# A nanobody against an HU family DNA-binding protein

The target was an HU family protein from Candidatus Midichloriaceae, one of the small bacterial proteins that bend and compact DNA. The site combined a charged stretch of its N-terminal helix, a phenylalanine patch on its strands, and its C-terminal helix and tail.

Target sequence: MNKSDFVDGLSKELGKSKAETARLLDSVLKHVVNTVTQNDELQFIGFGTFKKKDIAERKVRTPKGTVAKVRAQKRISFTVGKEFKRIVNGE

Starting nanobody: QVQLVESGGGLVQAGDSLTLSCAASGRISGTYYMGWFRQHPGKEREFVASILSISGSTYYADSVKGRFTISRDDVKNMVYLQMNSLKPEDTAVYYCAALVRLDKSRLLSFKFYWGQGTQVTVSS

The two are predicted to dock like this:
């Protein structure tokens, strides 16, 4: 299932056009990204939690035995909520 | 709070058709979808078909597409599974299921309700 298939199903549930539904979906996803950019955490209780962690620059030994530099970066993760897991398991 | 009662199972020959029925009662106003799952001997329950309450959109497992049709009667609170071109691999216990919202103020506050199951046996 891709975005187009998802929008098709969602538009029928909402009673809206596909184009309007796609714009709403894009806005929601953009707002999620903006929120995580500006904060360390976005929690939807029951659904899950987005987290951002700063990872400092570090040096590691490559498989060839040389030393490489891994740049500082941000790591984004999503932890699935209890209700999401429960529903997917048919409970 | 929600009771589901299946009927229409039985023993049929390969190639036959069969219609399963599911009667829903109780607090069903918050139902998101109803559907059918099946359980083969020694296996986990697997999705077969569903119908969304608001939109009426239908979904099917790949193994049944083109052979099975889910439908509903909102007045009678009935859901049907028309099973055509039955194969021995369709042999399973078929369960009616409903996903029902419990709390409108909480995200994903849904619960599954299950019927007791009806046996479908397809002999070759």
């Amino acid at each position: 299932m891709n975005k187009s298939d998802f929008v098709d199903g969602l538009s029928k549930e909402l009673g809206k056009s596909k184009a309007e539904t796609a714009r709403l979906l894009d806005s929601v996803l953009k707002h999620v990204v903006n929120t995580v950019t500006q904060n360390d955490e976005l929690q939807f209780i029951g659904f899950g939690t987005f987290k951002k962690k700063d990872i400092a620059e570090r040096k590691v030994r490559t498989p060839k035995g040389t030393v490489a530099k891994v740049r500082a970066q941000k790591r984004i993760s999503f932890t699935v909520g209890k209700e999401f897991k429960r529903i997917v398991n048919g409970e | 709070q929600v009771q589901l009662v299946e009927s229409g199972g039985g023993l049929v020959q390969a190639g036959d058709s069969l219609t399963l029925s599911c009667a829903a009662s109780g607090r069903i106003s918050g139902t998101y979808y109803m559907g059918w799952f099946r359980q083969h001997p020694g296996k986990e329950r697997e999705f077969v078909a569903s119908i969304l309450s608001i939109s009426g959109s239908t979904y099917y497992a790949d193994s049944v597409k083109g052979r099975f049709t889910i439908s509903r009667d909102d007045v009678k609170n009935m859901v049907y599974l028309q099973m055509n071109s039955l194969k021995p691999e369709d042999t399973a216990v078929y369960y009616c299921a409903a996903l029902v919202r419990l709390d409108k103020s909480r995200l994903l506050s849904f619960k599954f309700y299950w019927g007791q199951g009806t046996q479908v046996t397809v002999s070759s």

All structures and binding effects here were computed rather than measured, and may be mistaken. Numbering runs sequentially along each chain, not by an antibody scheme.

## The CDR2 and CDR3 faces

The starting design served as the first running best. The first mutant carried S55D/L108I/F110K. Binder S55 had rested on target K12 and L108 on target F47 and F84, while F110 lay against target I87 and made a backbone hydrogen bond to R86. The modelled interaction got much weaker, with no reliable pose. Putting a charge on a hydrophobic contact was a plausible cause, though the substitutions could not be separated.

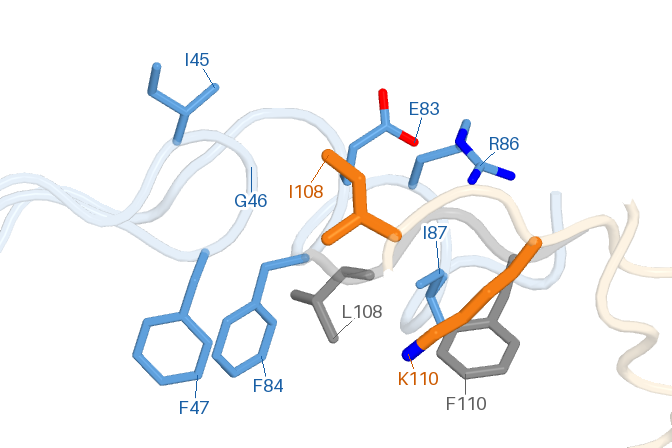
L108I/F110K laid onto the earlier pose near target F47, F84, R86 and I87, with old side chains gray, new ones orange and target residues blue. Only one of the repeated predictions is pictured each time, with dashes for its possible hydrogen bonds; some don't hold up in repeat predictions, and the text doesn't count them.

L52R/S55T/S57N/S109L mostly altered CDR2, where L52 had packed against target E13, S55 met target K12 and S57 grazed it; S109 had no stable partner. This mutant badly underperformed in silico and could not be placed with confidence. Arginine might seem suited to E13, but its length or the neighbouring K12 may have worked against it.

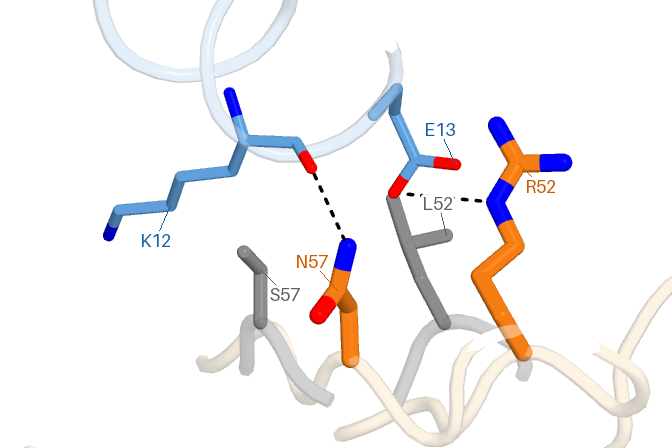
L52R/S57N beside target K12 and E13.

## CDR3 and the target's C-terminus

In I28T/S53W/F112W, only F112 had been a steady contact, lying on target I87, G90 and E91 and pairing its backbone with that of E91. The set was predicted to strengthen binding and became the running best. W112 kept the G90 and E91 contacts and hydrogen-bonded to the backbone of I87, while T28 and W53 made no lasting contact. The indole NH, a donor that phenylalanine lacks, was the likeliest explanation, although W112 was not tested alone.

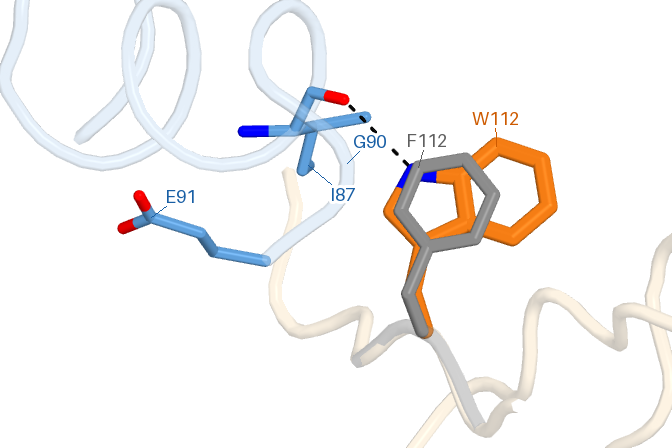
F112W among target I87, G90 and E91.

F110L/W112K then replaced the aromatics that ran along target R86, I87, G90 and E91. Predicted binding fell sharply, and no dependable pose emerged. A smaller leucine and a flexible, charged lysine probably could not cover this surface as the rings had.

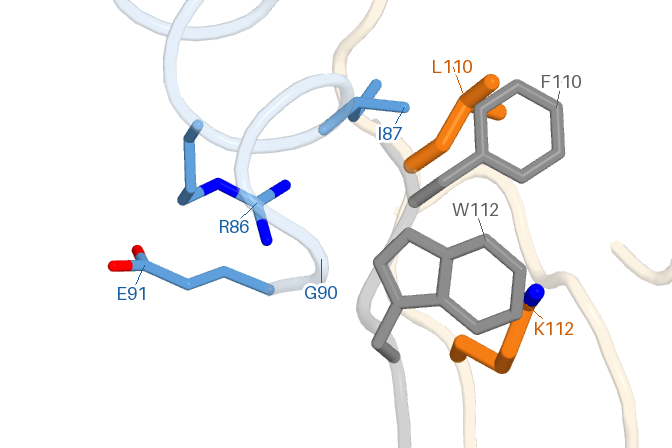
F110L/W112K with target R86, I87, G90 and E91.

L52K/Y59K/L108R/F110T spanned both loops. Binder L52 had met target E13, Y59 had brushed G9, L108 had nestled among target F47, E83, F84 and I87, and F110 had engaged R86 and I87. The modelled interaction became far weaker, without a settled pose. Forcing arginine into the largely hydrophobic seat of L108 was one likely cost.

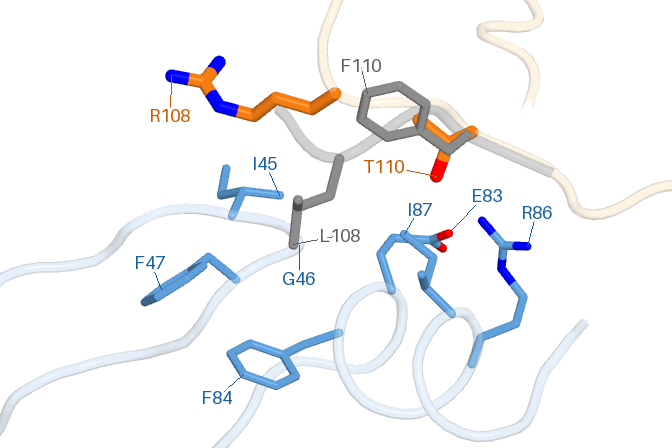
L108R/F110T superimposed on the earlier pose, near target F47, E83, F84, R86 and I87.

L52H/Y59T/F110Q/W112N changed the same CDR2 positions facing target E13 and G9, along with the aromatics around target I87. It was predicted to weaken binding greatly. No trustworthy complex formed even with L108 intact, suggesting that small amides were poor stand-ins for the CDR3 rings.

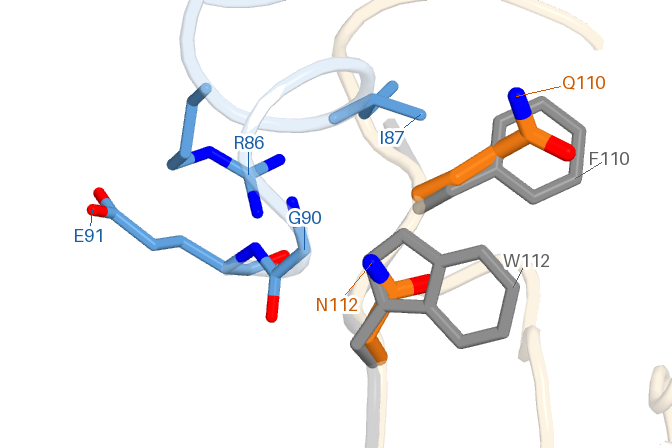
F110Q/W112N laid onto the earlier pose by target R86, I87, G90 and E91.

## The N-terminal helix and the phenylalanine patch

Next came Y32S/S55A/L107I. Binder Y32 had packed against target E13 and hydrogen-bonded to it, S55 had skimmed K12, and L107 had bridged target F44 and F47. The mutant underperformed the running best in silico. S32 let go of E13, A55 only grazed K12 and E13, and I107 retained just F44. Serine was presumably too short to do the tyrosine's job.

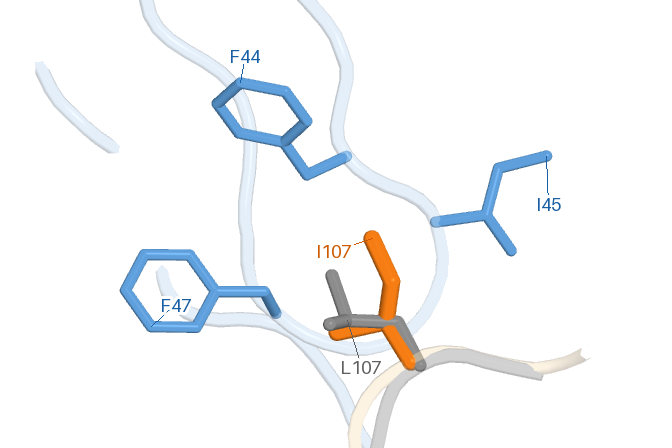
L107I against target F44, I45 and F47.

Y32W/L52A/L99Y altered the binder's Y32 and L52, both on target E13, and L99, which sat on target I87. The computed interaction was much weaker, leaving no reliable pose to inspect. The larger rings may have crowded the interface while the tyrosine's hydrogen bond was lost.

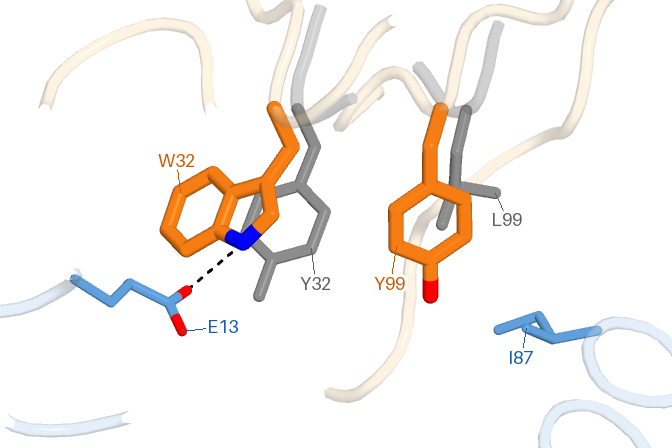
Y32W/L99Y with target E13 and I87.

G30D/L107I paired a CDR1 glycine that had no regular contact with the leucine on target F44 and F47. Predicted binding was essentially unchanged, and the running best stayed. D30 found no partner, and I107 again held only F44. Isoleucine therefore seemed tolerable, pointing to Y32S or S55A as the source of the earlier loss.

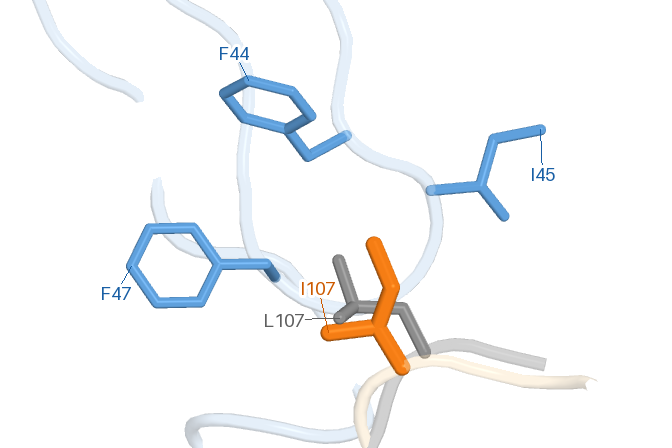
L107I beside target F44, I45 and F47.

In T31I/S57T/L107I/W112R, binder T31 had lacked a steady contact, S57 had grazed target K12, L107 had covered F44 and F47, and W112 had held the target's tail. This mutant fell far behind in silico and gave no convincing pose. Suspicion fell on W112R, since every mutant that put a non-aromatic residue there had fared similarly, albeit never as a lone substitution.

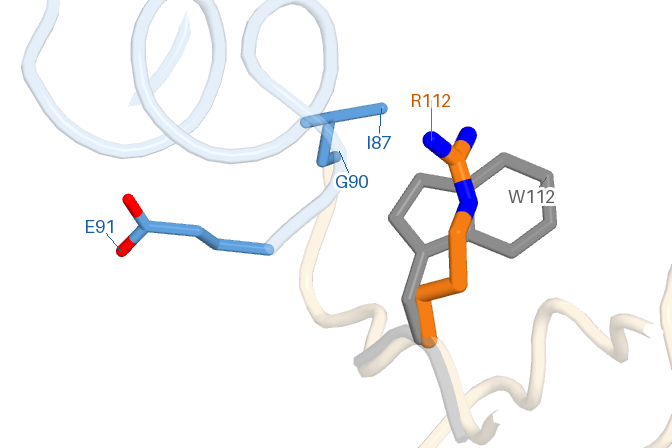
W112R near target I87, G90 and E91.

S55W/S57R enlarged CDR2 serines that had only lightly touched target K12. The modelled interaction got weaker. Yet R57 packed against K12 and hydrogen-bonded to its backbone, while W55 brushed target E13. These contacts did not explain the loss, though a positive charge near a lysine may have carried a cost.

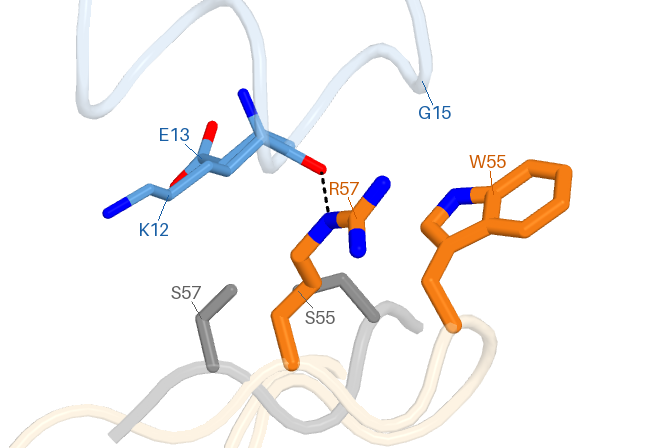
S55W/S57R alongside target K12, E13 and G15.

Y59W/L108V/F110V changed the tyrosine at the edge of target G9, the leucine among target F47, E83, F84 and I87, and the phenylalanine at R86 and I87. A large loss of binding was predicted, and the pose became uncertain. Short, beta-branched valines probably could not reach far enough to fill the hydrophobic contact.

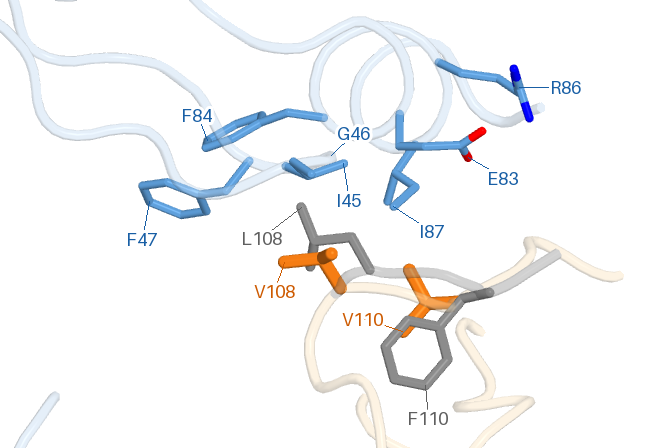
L108V/F110V overlaid on the earlier pose, with target F47, F84, R86 and I87.

I54V/S57A/Y59W/L108F revisited that leucine, together with CDR2 residues that had grazed target E13, K12 and G9, respectively. The combination was predicted to weaken binding. V54 lost its contact, although A57 and W59 now packed against K12 and G9. F108 reached target G46 but gave up F84, and binder L107 came off F47. The ring may have fitted the seat less well than leucine; added contacts elsewhere evidently guaranteed nothing.

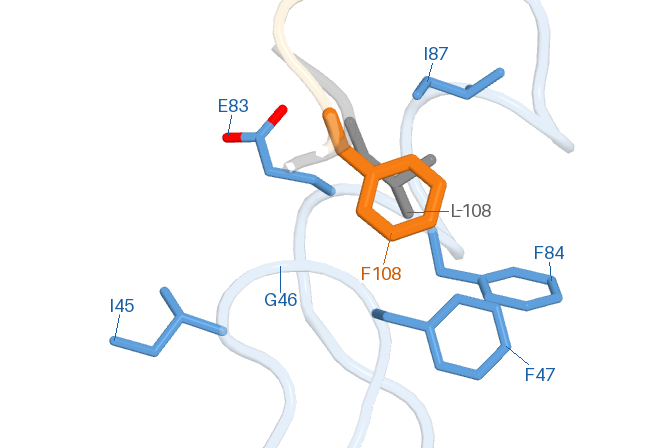
L108F among target G46, F47, E83, F84 and I87.

## Around the target's glutamates

L52N/L107I replaced one leucine lying on target E13 and another on target F44 and F47. The mutant outperformed the running best in silico and took its place. N52 hydrogen-bonded to E13, I107 kept F44, and binder I54 and S55 settled onto target E13 and K12. Because L107I had looked neutral before, L52N was the likelier contributor: a compact amide can donate a hydrogen bond to glutamate and may have let the loop sit closer.

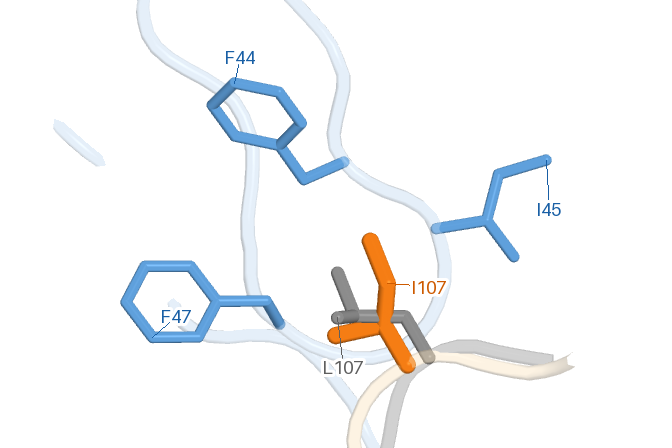
L107I next to target F44, I45 and F47.

On that background came S29E/T31I/S109G/K111R. Only binder K111 had shown any regular contact, glancing off target R86 and E91. The modelled interaction got stronger, and all four substitutions were carried forward. G109 grazed target E83, R111 packed against R86 despite their like charges, and the unchanged binder R106 gained a salt bridge to E83. E29 and I31 remained unengaged. Glycine may have let CDR3 adjust to form that bridge, but no single substitution could be credited.

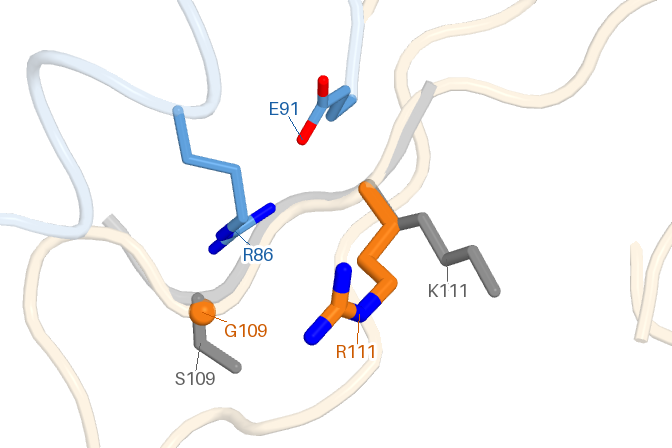
S109G/K111R with target R86 and E91.

Y32R/N52H/R106N/I107T changed the binder's hydrogen-bond partners for target E13, its salt bridge to E83 and its contact with F44. Binding was predicted to be far weaker. R32 merely brushed E13, H52 packed there without a hydrogen bond, N106 only skimmed target I45 and E83, and T107 disengaged. Binder I54 and W112 also lost their packing on E13 and I87. The losses probably added up, and an opposite charge near E13 did not appear to replace well-placed hydrogen bonds.

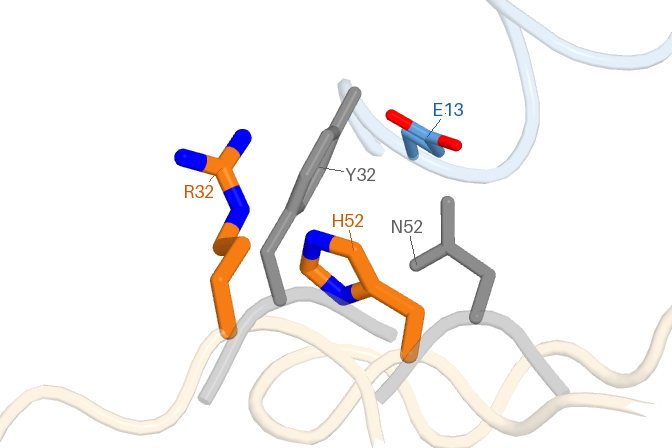
Y32R/N52H around target E13.

## The whole interface

The best design overall carried I28T/S29E/T31I/L52N/S53W/L107I/S109G/K111R/F112W. It far outperformed the starting nanobody in silico, with moderate confidence in its predicted interface.

Final sequence: QVQLVESGGGLVQAGDSLTLSCAASGRTEGIYYMGWFRQHPGKEREFVASINWISGSTYYADSVKGRFTISRDDVKNMVYLQMNSLKPEDTAVYYCAALVRLDKSRILGFRWYWGQGTQVTVSS

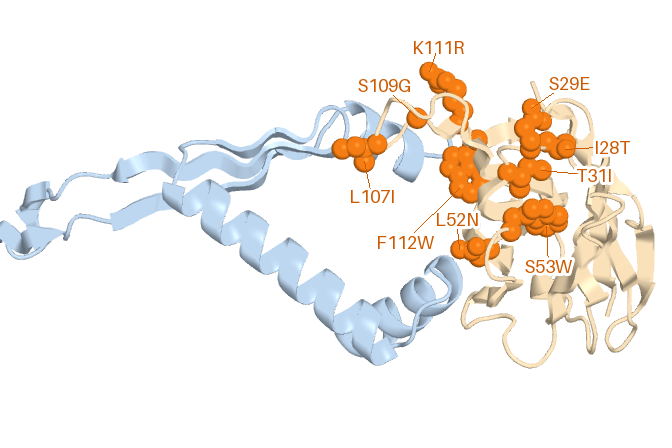
The final complex, with the target pale blue, the binder pale orange and side chains that differ from the start as orange spheres.

The predictions favored a hydrophobic CDR3 over the target's phenylalanine patch and C-terminus. On the binder, that meant leucine or isoleucine at 107 for target F44, leucine at 108 among F47, F84 and I87, and L99 and F110 against I87. They also favored an aromatic at 112, preferably tryptophan, which, like framework W114, both covered the target's tail and hydrogen-bonded to its backbone.

Around that core, the preferred design offered neutral hydrogen-bond donors, Y32 and N52, to target E13, kept small residues at 55 and 57 near target K12, and paired R106 with target E83. Although substitutions always came in groups, the predictions argued against charged, polar or shortened side chains at binder 108, 110 and 112, a bulky ring at 108, and arginine or lysine placed by target E13 for charge alone.